Researcher: The target is a bacterial HypC/HybG/HupF family hydrogenase formation chaperone: MCLGVPGKIVDIYEKSSLRMGKVDFSGVTREACLEYVPDAQIGDYTVIHVGFAISLLSEEEAMASLETLREIVDLEDELGLNDPISGQTSTNQSTS

The starting minibinder is: SPLMEEARRLVRAHRPIVRMARRKYGPEYARRARRKFKKYLRDEYGPEAAEELEEEMEEEEEEQ

This is the structural model for those sequences.
Amino acid sequence: MCLGVPGKIVDIYEKSSLRMGKVDFSGVTREACLEYVPDAQIGDYTVIHVGFAISLLSEEEAMASLETLREIVDLEDELGLNDPISGQTSTNQSTS
Amino acid sequence: SPLMEEARRLVRAHRPIVRMARRKYGPEYARRARRKFKKYLRDEYGPEAAEELEEEMEEEEEEQ
């Protein structure tokens, strides 16, 4: 389903008939293809996978997803782990 | 070349996304989106590079 960090669409344009957008991740922008989320509008939240926006999220869904990802990343940093984020795995409950 | 590596990453990511779009929006929509992506590759990376990338897309294009 959705993989990756949600970001906010801040610009939409076309390149060679391909619908493209700039997506903001807390001050860091990335370009993504929007062709696979045809209803996307500026201000919407989306999840990007390797340069493609693959889903649209409500603001509530985006904030919840970001909170979950922050918790996982914070645990990895605290424990010195570099494992991929899984979102469904509960391996981050450590006694240390 | 850094441009070719970027383009290959896009092509690899495109495959599962096209499959997802076919499921959500139908095969006709997915075909049109793939055609637009091929045109984008040609315009952005040049015809020579796009030819290699399109060939890779076709070789990995399976019904399953």
């Amino acid at each position: 389903m959705c993989l990756g960090v949600p970001g906010k669409i801040v610009d939409i344009y076309e390149k060679s008939s391909l619908r493209m957008g700039k997506v903001d991740f807390s001050g860091v922008t990335r370009e993504a293809c929007l062709e696979y989320v045809p209803d996307a509008q500026i201000g919407d939240y989306t999840v990007i996978h390797v340069g493609f926006a693959i889903s649209l999220l409500s603001e509530e869904e985006a904030m919840a997803s970001l909170e979950t990802l922050r918790e996982i990343v914070d645990l990895e940093d605290e424990l010195g782990l570099n494992d991929p984020i899984s979102g469904q795995t509960s391996t981050n409950q450590s006694t240390s | 070349s850094p441009l070719m590596e970027e383009a290959r990453r896009l092509v690899r990511a495109h495959r599962p996304i096209v499959r997802m779009a076919r499921r959500k929006y139908g095969p006709e929509y997915a075909r049109r989106a793939r055609r637009k992506f091929k045109k984008y590759l040609r315009d952005e990376y040049g015809p020579e590079a796009a030819e290699e990338l399109e060939e890779e897309m076709e070789e990995e294009e399976e019904e399953q």

What is the site like?

Modeller: The target offers hydrophobic side chains in Leu18, Phe52 and Ile54 on strands, and Tyr36, Pro38 and Val50 in loops. Its polar residues include Lys15, Ser16, Ser17 and Glu35. The starting binder has no reliable placement on the target. All structures and binding effects here are predicted, not measured.

Researcher: What does Ala21→Leu/Arg34→Gln do to the binder's affinity?

Modeller: It lowers predicted affinity. The substitutions add hydrophobic bulk to helix 1 and remove a charge from helix 2. Neither design docks convincingly, so contacts cannot explain the drop.

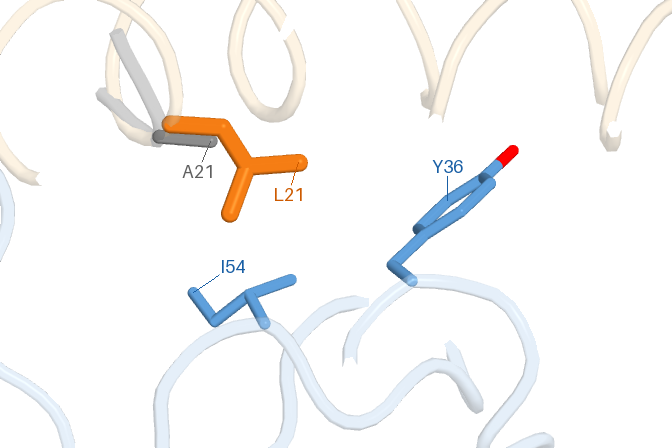
Ala21→Leu near target Tyr36 and Ile54, old binder overlaid on the new pose, with the old side chain gray, the new orange and target residues blue. Here and below, any dashes link polar atoms that lie close in one sampled model; the text follows the consensus of the predictions, so the two can differ.

Researcher: Could Ala13→Ile/Lys39→Val boost binding?

Modeller: No, it likely reduces binding. Each helix receives a beta-branched residue, which may cost helical stability, and the pose remains uncertain.

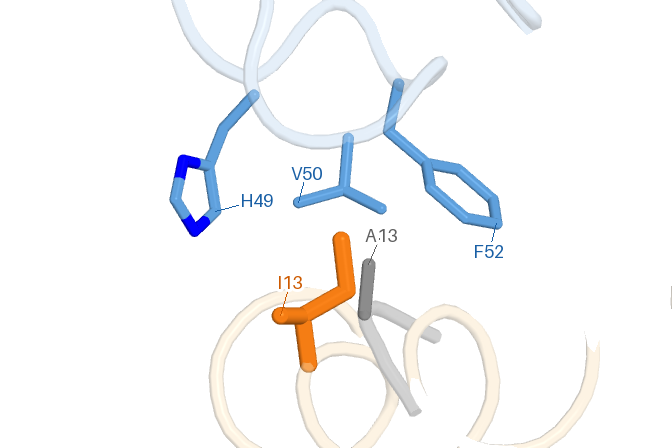
Ala13→Ile near target His49, Val50 and Phe52.

Researcher: Does the binder bind better with Ala33→Tyr/Phe37→Arg?

Modeller: No, worse, by prediction. Helix 2 gains one aromatic ring and trades another for a charge, with no trustworthy interface to interpret.

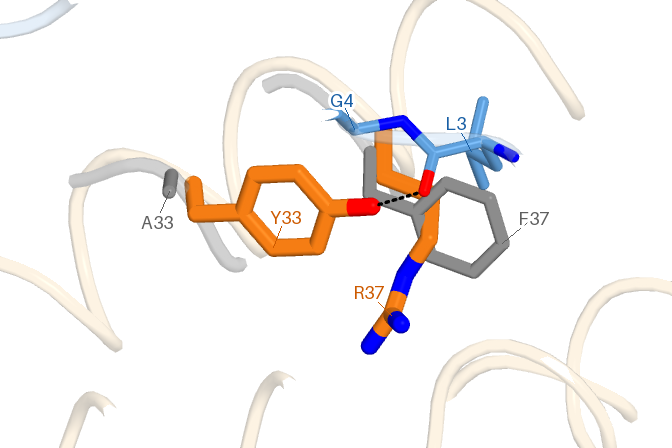
Ala33→Tyr/Phe37→Arg near target Leu3 and Gly4, old binder overlaid on the new pose.

Researcher: Will the target be bound less tightly after Ile17→Trp/Tyr40→Leu?

Modeller: Yes, less tightly in the model. Position 17 on helix 1 grows and position 40 on helix 2 loses its ring, but their contacts are unresolved.

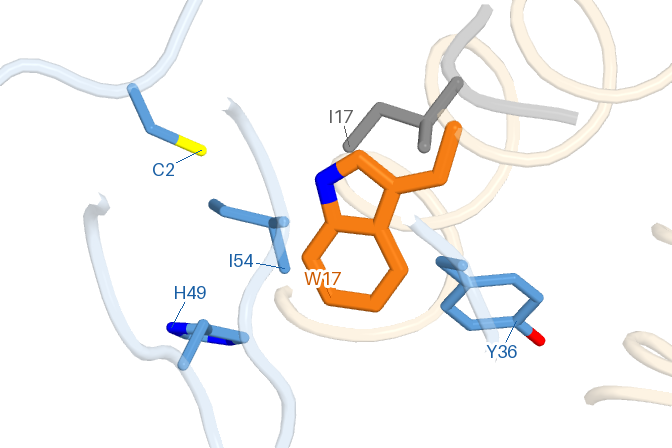
Ile17→Trp near target Cys2, Tyr36, His49 and Ile54, old binder overlaid on the new pose.

Researcher: Should Ala21→Gln/Arg34→Gln be avoided?

Modeller: Yes, predicted binding drops, again without a settled pose. Both designs containing Gln34 also enlarge Ala21, so either position could be responsible. The starting sequence remains the current lead.

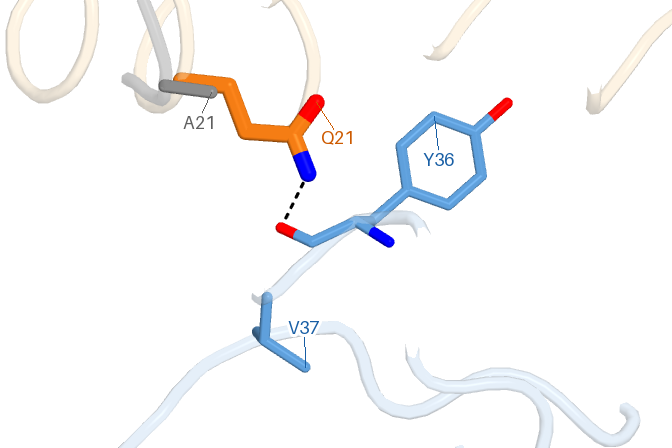
Ala21→Gln near target Tyr36 and Val37, old binder overlaid on the new pose.

Researcher: Would you expect Val18→Tyr to destabilise the complex?

Modeller: No, the complex is likely stabilised greatly, and this becomes the current lead. The binder now adopts a well-defined pose. Yet Tyr18, on helix 1, only grazes target Tyr36, too little to explain the gain. Perhaps the larger ring helps arrange the binder's helices for docking.

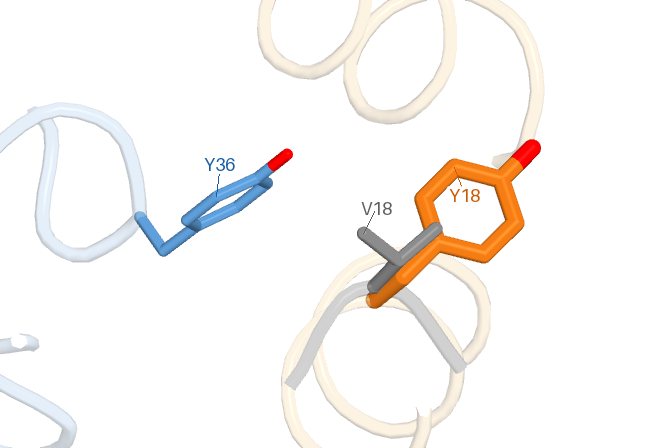
Val18→Tyr beside target Tyr36.

Researcher: What does Arg9→Tyr/Asp43→Arg do to the current lead's affinity?

Modeller: It lowers predicted affinity sharply, and the pose becomes uncertain. Binder Arg9 only brushes target Val50, whereas Asp43, on helix 2, packs and hydrogen-bonds with target Ser16. Replacing that short acceptor with a long cation is a plausible cause, though Tyr9 may contribute.

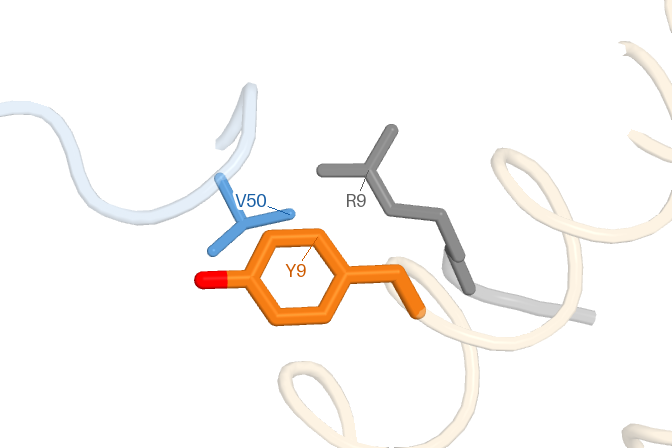
Arg9→Tyr beside target Val50.

Researcher: Could Arg9→His/Leu10→Met strengthen binding?

Modeller: No, binding likely stays level, so neither is kept. On helix 1, His9 rests against target Val50, and Met10 against Val50 and Phe52, where the old residues make only glancing contact. Closer packing here brings no evident benefit.

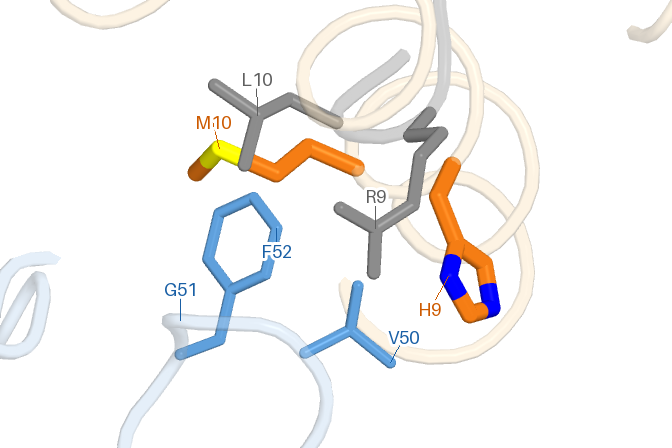
Arg9→His/Leu10→Met near target Val50, Gly51 and Phe52.

Researcher: Does the binder hold the target better with His14→Glu/Ile17→Leu?

Modeller: Yes, predicted binding improves, making this the current lead. Both helix 1 positions keep their partners: Glu14 hydrogen-bonds to target Tyr36 and lies against it and Phe52, while Leu17 meets both rings and Ile54. Elsewhere, binder Ala13 gains contact with target Phe52, and binder Tyr40 with Ser16. Binder Arg34 loses a backbone hydrogen bond to Tyr36, and binder Phe37 leaves Leu18. Glutamate may accept the tyrosine's hydrogen bond better, or leucine may fit better; their effects are not separated.

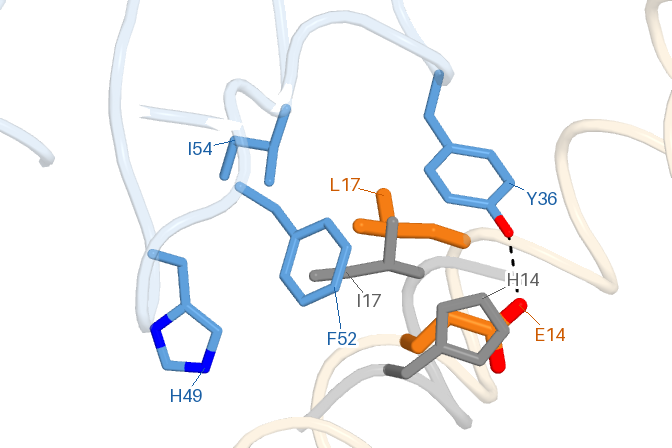
His14→Glu/Ile17→Leu near target Tyr36, His49, Phe52 and Ile54.

Researcher: Will the target be held less tightly after Ala21→Ile/Phe37→Leu?

Modeller: Yes, far less tightly, by prediction. Position 21 still contacts target Tyr36, and Leu37 keeps target Phe52 while adding Leu18. Binder Tyr40 loses Ser16, but these shifts hardly explain so large a fall. Isoleucine may crowd Tyr36, or the ring at 37 may matter.

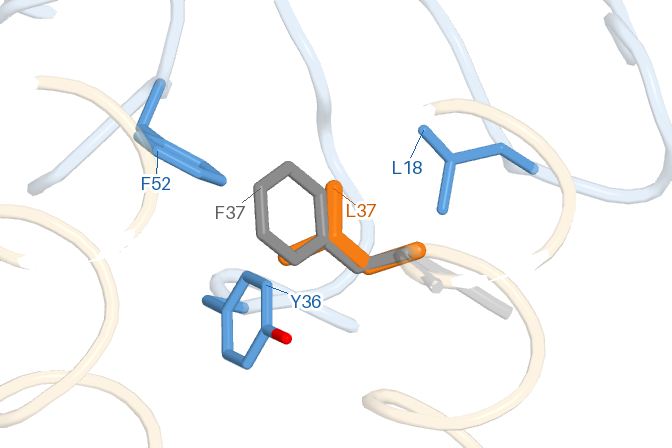
Phe37→Leu near target Leu18, Tyr36 and Phe52.

Researcher: Should Lys36→Tyr/Tyr40→Ser be avoided?

Modeller: Yes, modelled binding drops steeply and the placement becomes unreliable. In the current lead, binder Lys36 forms a salt bridge with target Glu35 and packs against it, Ser17 and Leu18, while binder Tyr40 covers Ser16 and Leu18. Removing the charge and shrinking its neighbour probably unseats helix 2.

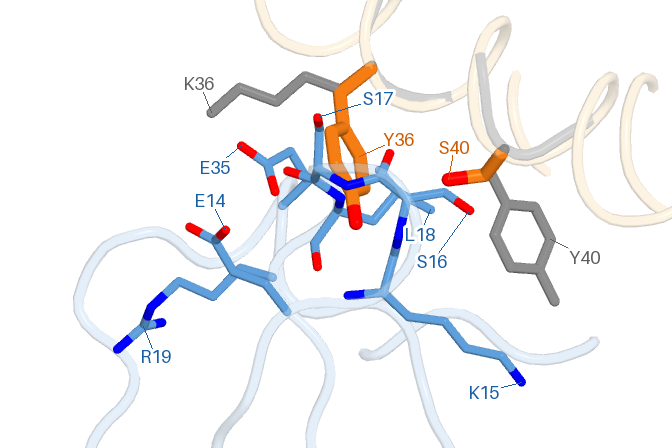
Lys36→Tyr/Tyr40→Ser overlaid on the earlier pose, near target Ser16, Ser17, Leu18 and Glu35.

Researcher: Would you expect Arg34→Trp to destabilise the complex?

Modeller: Yes, it is likely destabilised. Tryptophan, like arginine, only skims target Tyr36, so its ring adds little interface. Binder Phe37 regains target Leu18 while binder Tyr40 loses Ser16, leaving the cause unclear.

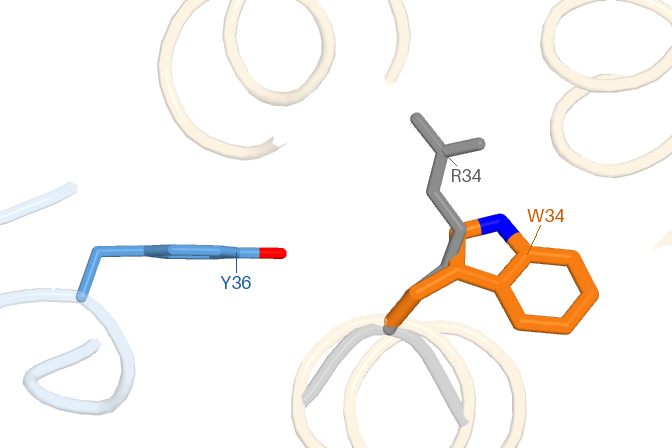
Arg34→Trp beside target Tyr36.

Researcher: What does Ala13→Val/Glu14→Asn do to affinity?

Modeller: It greatly lowers computed affinity. Val13 adds target His49 to alanine's partners, Val50 and Phe52. Asn14 keeps the hydrogen bond to target Tyr36 but stops packing against it. Binder Lys36 and Tyr40 also lose packing with target Glu35 and Ser16, respectively. Extra bulk at 13 or shorter reach at 14 may shift the binder.

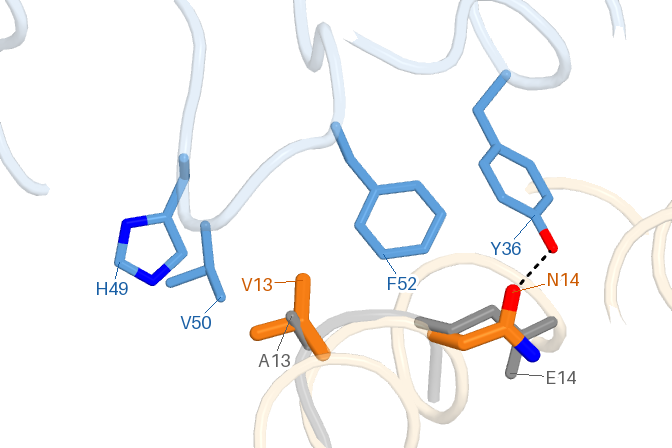
Ala13→Val/Glu14→Asn near target Tyr36, His49, Val50 and Phe52.

Researcher: Could Leu10→Met/Lys39→Arg boost binding?

Modeller: Yes, it likely does, and this becomes the current lead. Position 10 moves from target Val50 to Phe52. Where lysine scarcely reaches the target's serines, Arg39 lies against Ser16 and hydrogen-bonds to Ser17. Binder Glu44 gains a salt bridge with target Lys15 and binder Ala33 meets Glu35, although binder Tyr40 loses Ser16. Arginine's reach and hydrogen-bond donors may suit this loop. Met10 appears in an earlier neutral pair, but in a different background, so the credit stays shared.

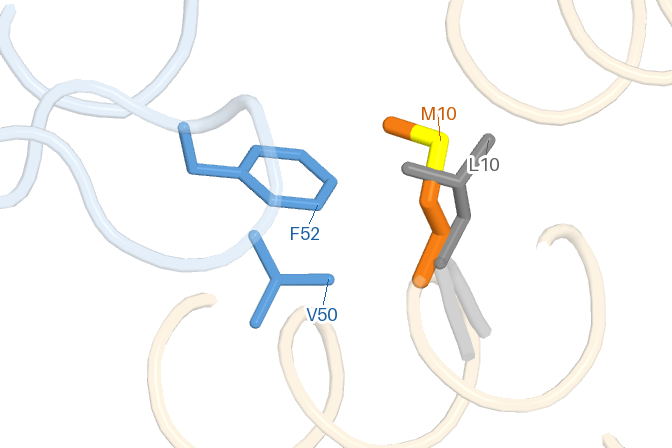
Leu10→Met near target Val50 and Phe52.

Researcher: Does the binder bind better with Arg9→Met?

Modeller: No, about the same in the model, so Arg9 stays. Methionine makes fuller contact with target Val50, as histidine does, suggesting that this contact contributes little.

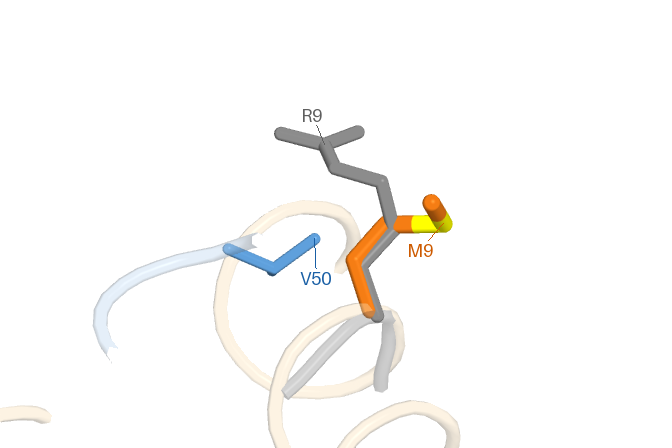
Arg9→Met beside target Val50.

Researcher: Will the target be bound less tightly after Tyr25→Leu?

Modeller: No, about equally tightly, by prediction, and Tyr25 stays. Both side chains reach from helix 1 to target Pro38, so a nonpolar contact seems sufficient without the ring.

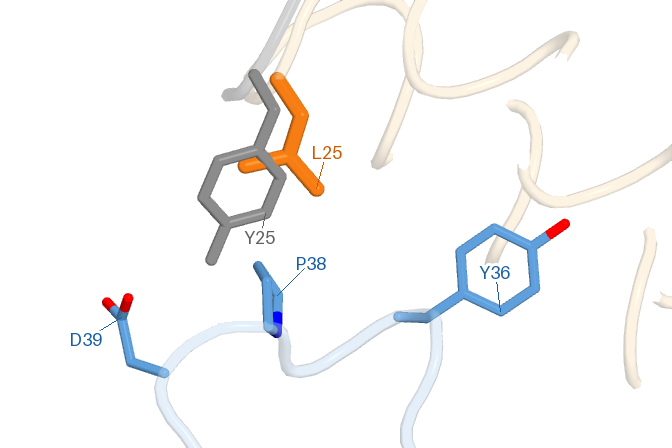
Tyr25→Leu near target Tyr36, Pro38 and Asp39.

Researcher: Which design is best overall?

Modeller: The one carrying Leu10→Met/His14→Glu/Ile17→Leu/Val18→Tyr/Lys39→Arg, with a confident interface and far better predicted binding than the start: SPLMEEARRMVRAERPLYRMARRKYGPEYARRARRKFKRYLRDEYGPEAAEELEEEMEEEEEEQ

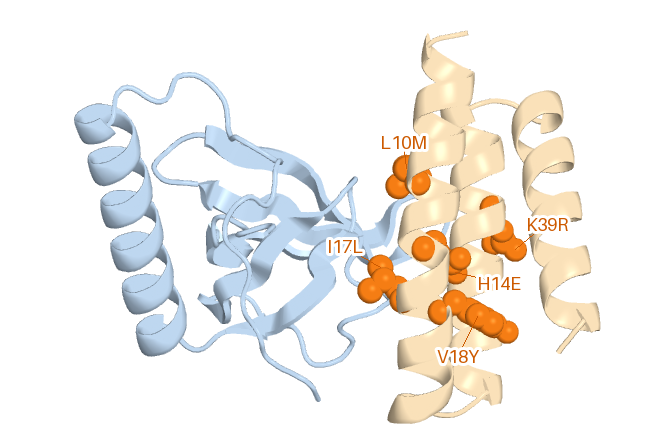
The final complex, target pale blue and binder pale orange, with side chains that differ from the start as orange spheres.

Researcher: What does this target want from a binder?

Modeller: The predictions favor hydrophobic cover for target Tyr36, Phe52 and Ile54, supplied by binder Met10, Leu17, Met20 and Phe37, with small alanines at 13, 21 and 33. Binder Glu14 adds both packing and a hydrogen bond to Tyr36. Binder Tyr18 gives the one large gain traceable to a single substitution, despite its slight contact.

Around that core, they favor complementary polar groups: binder Lys36 and Glu44 opposite target Glu35 and Lys15, Arg39 and Asp43 at the target's serines, and Tyr29 bonding to the backbone of target Glu35. Binder Tyr40 covers target Leu18, while tyrosine or leucine at 25 serves for target Pro38. Position 9 also tolerates change.

They disfavor tryptophan at 34 and, on evidence from paired substitutions only, enlarging those alanines, putting tryptophan at 17, shortening Glu14, removing the rings at 37 and 40, or giving up the charges of Lys36 and Asp43.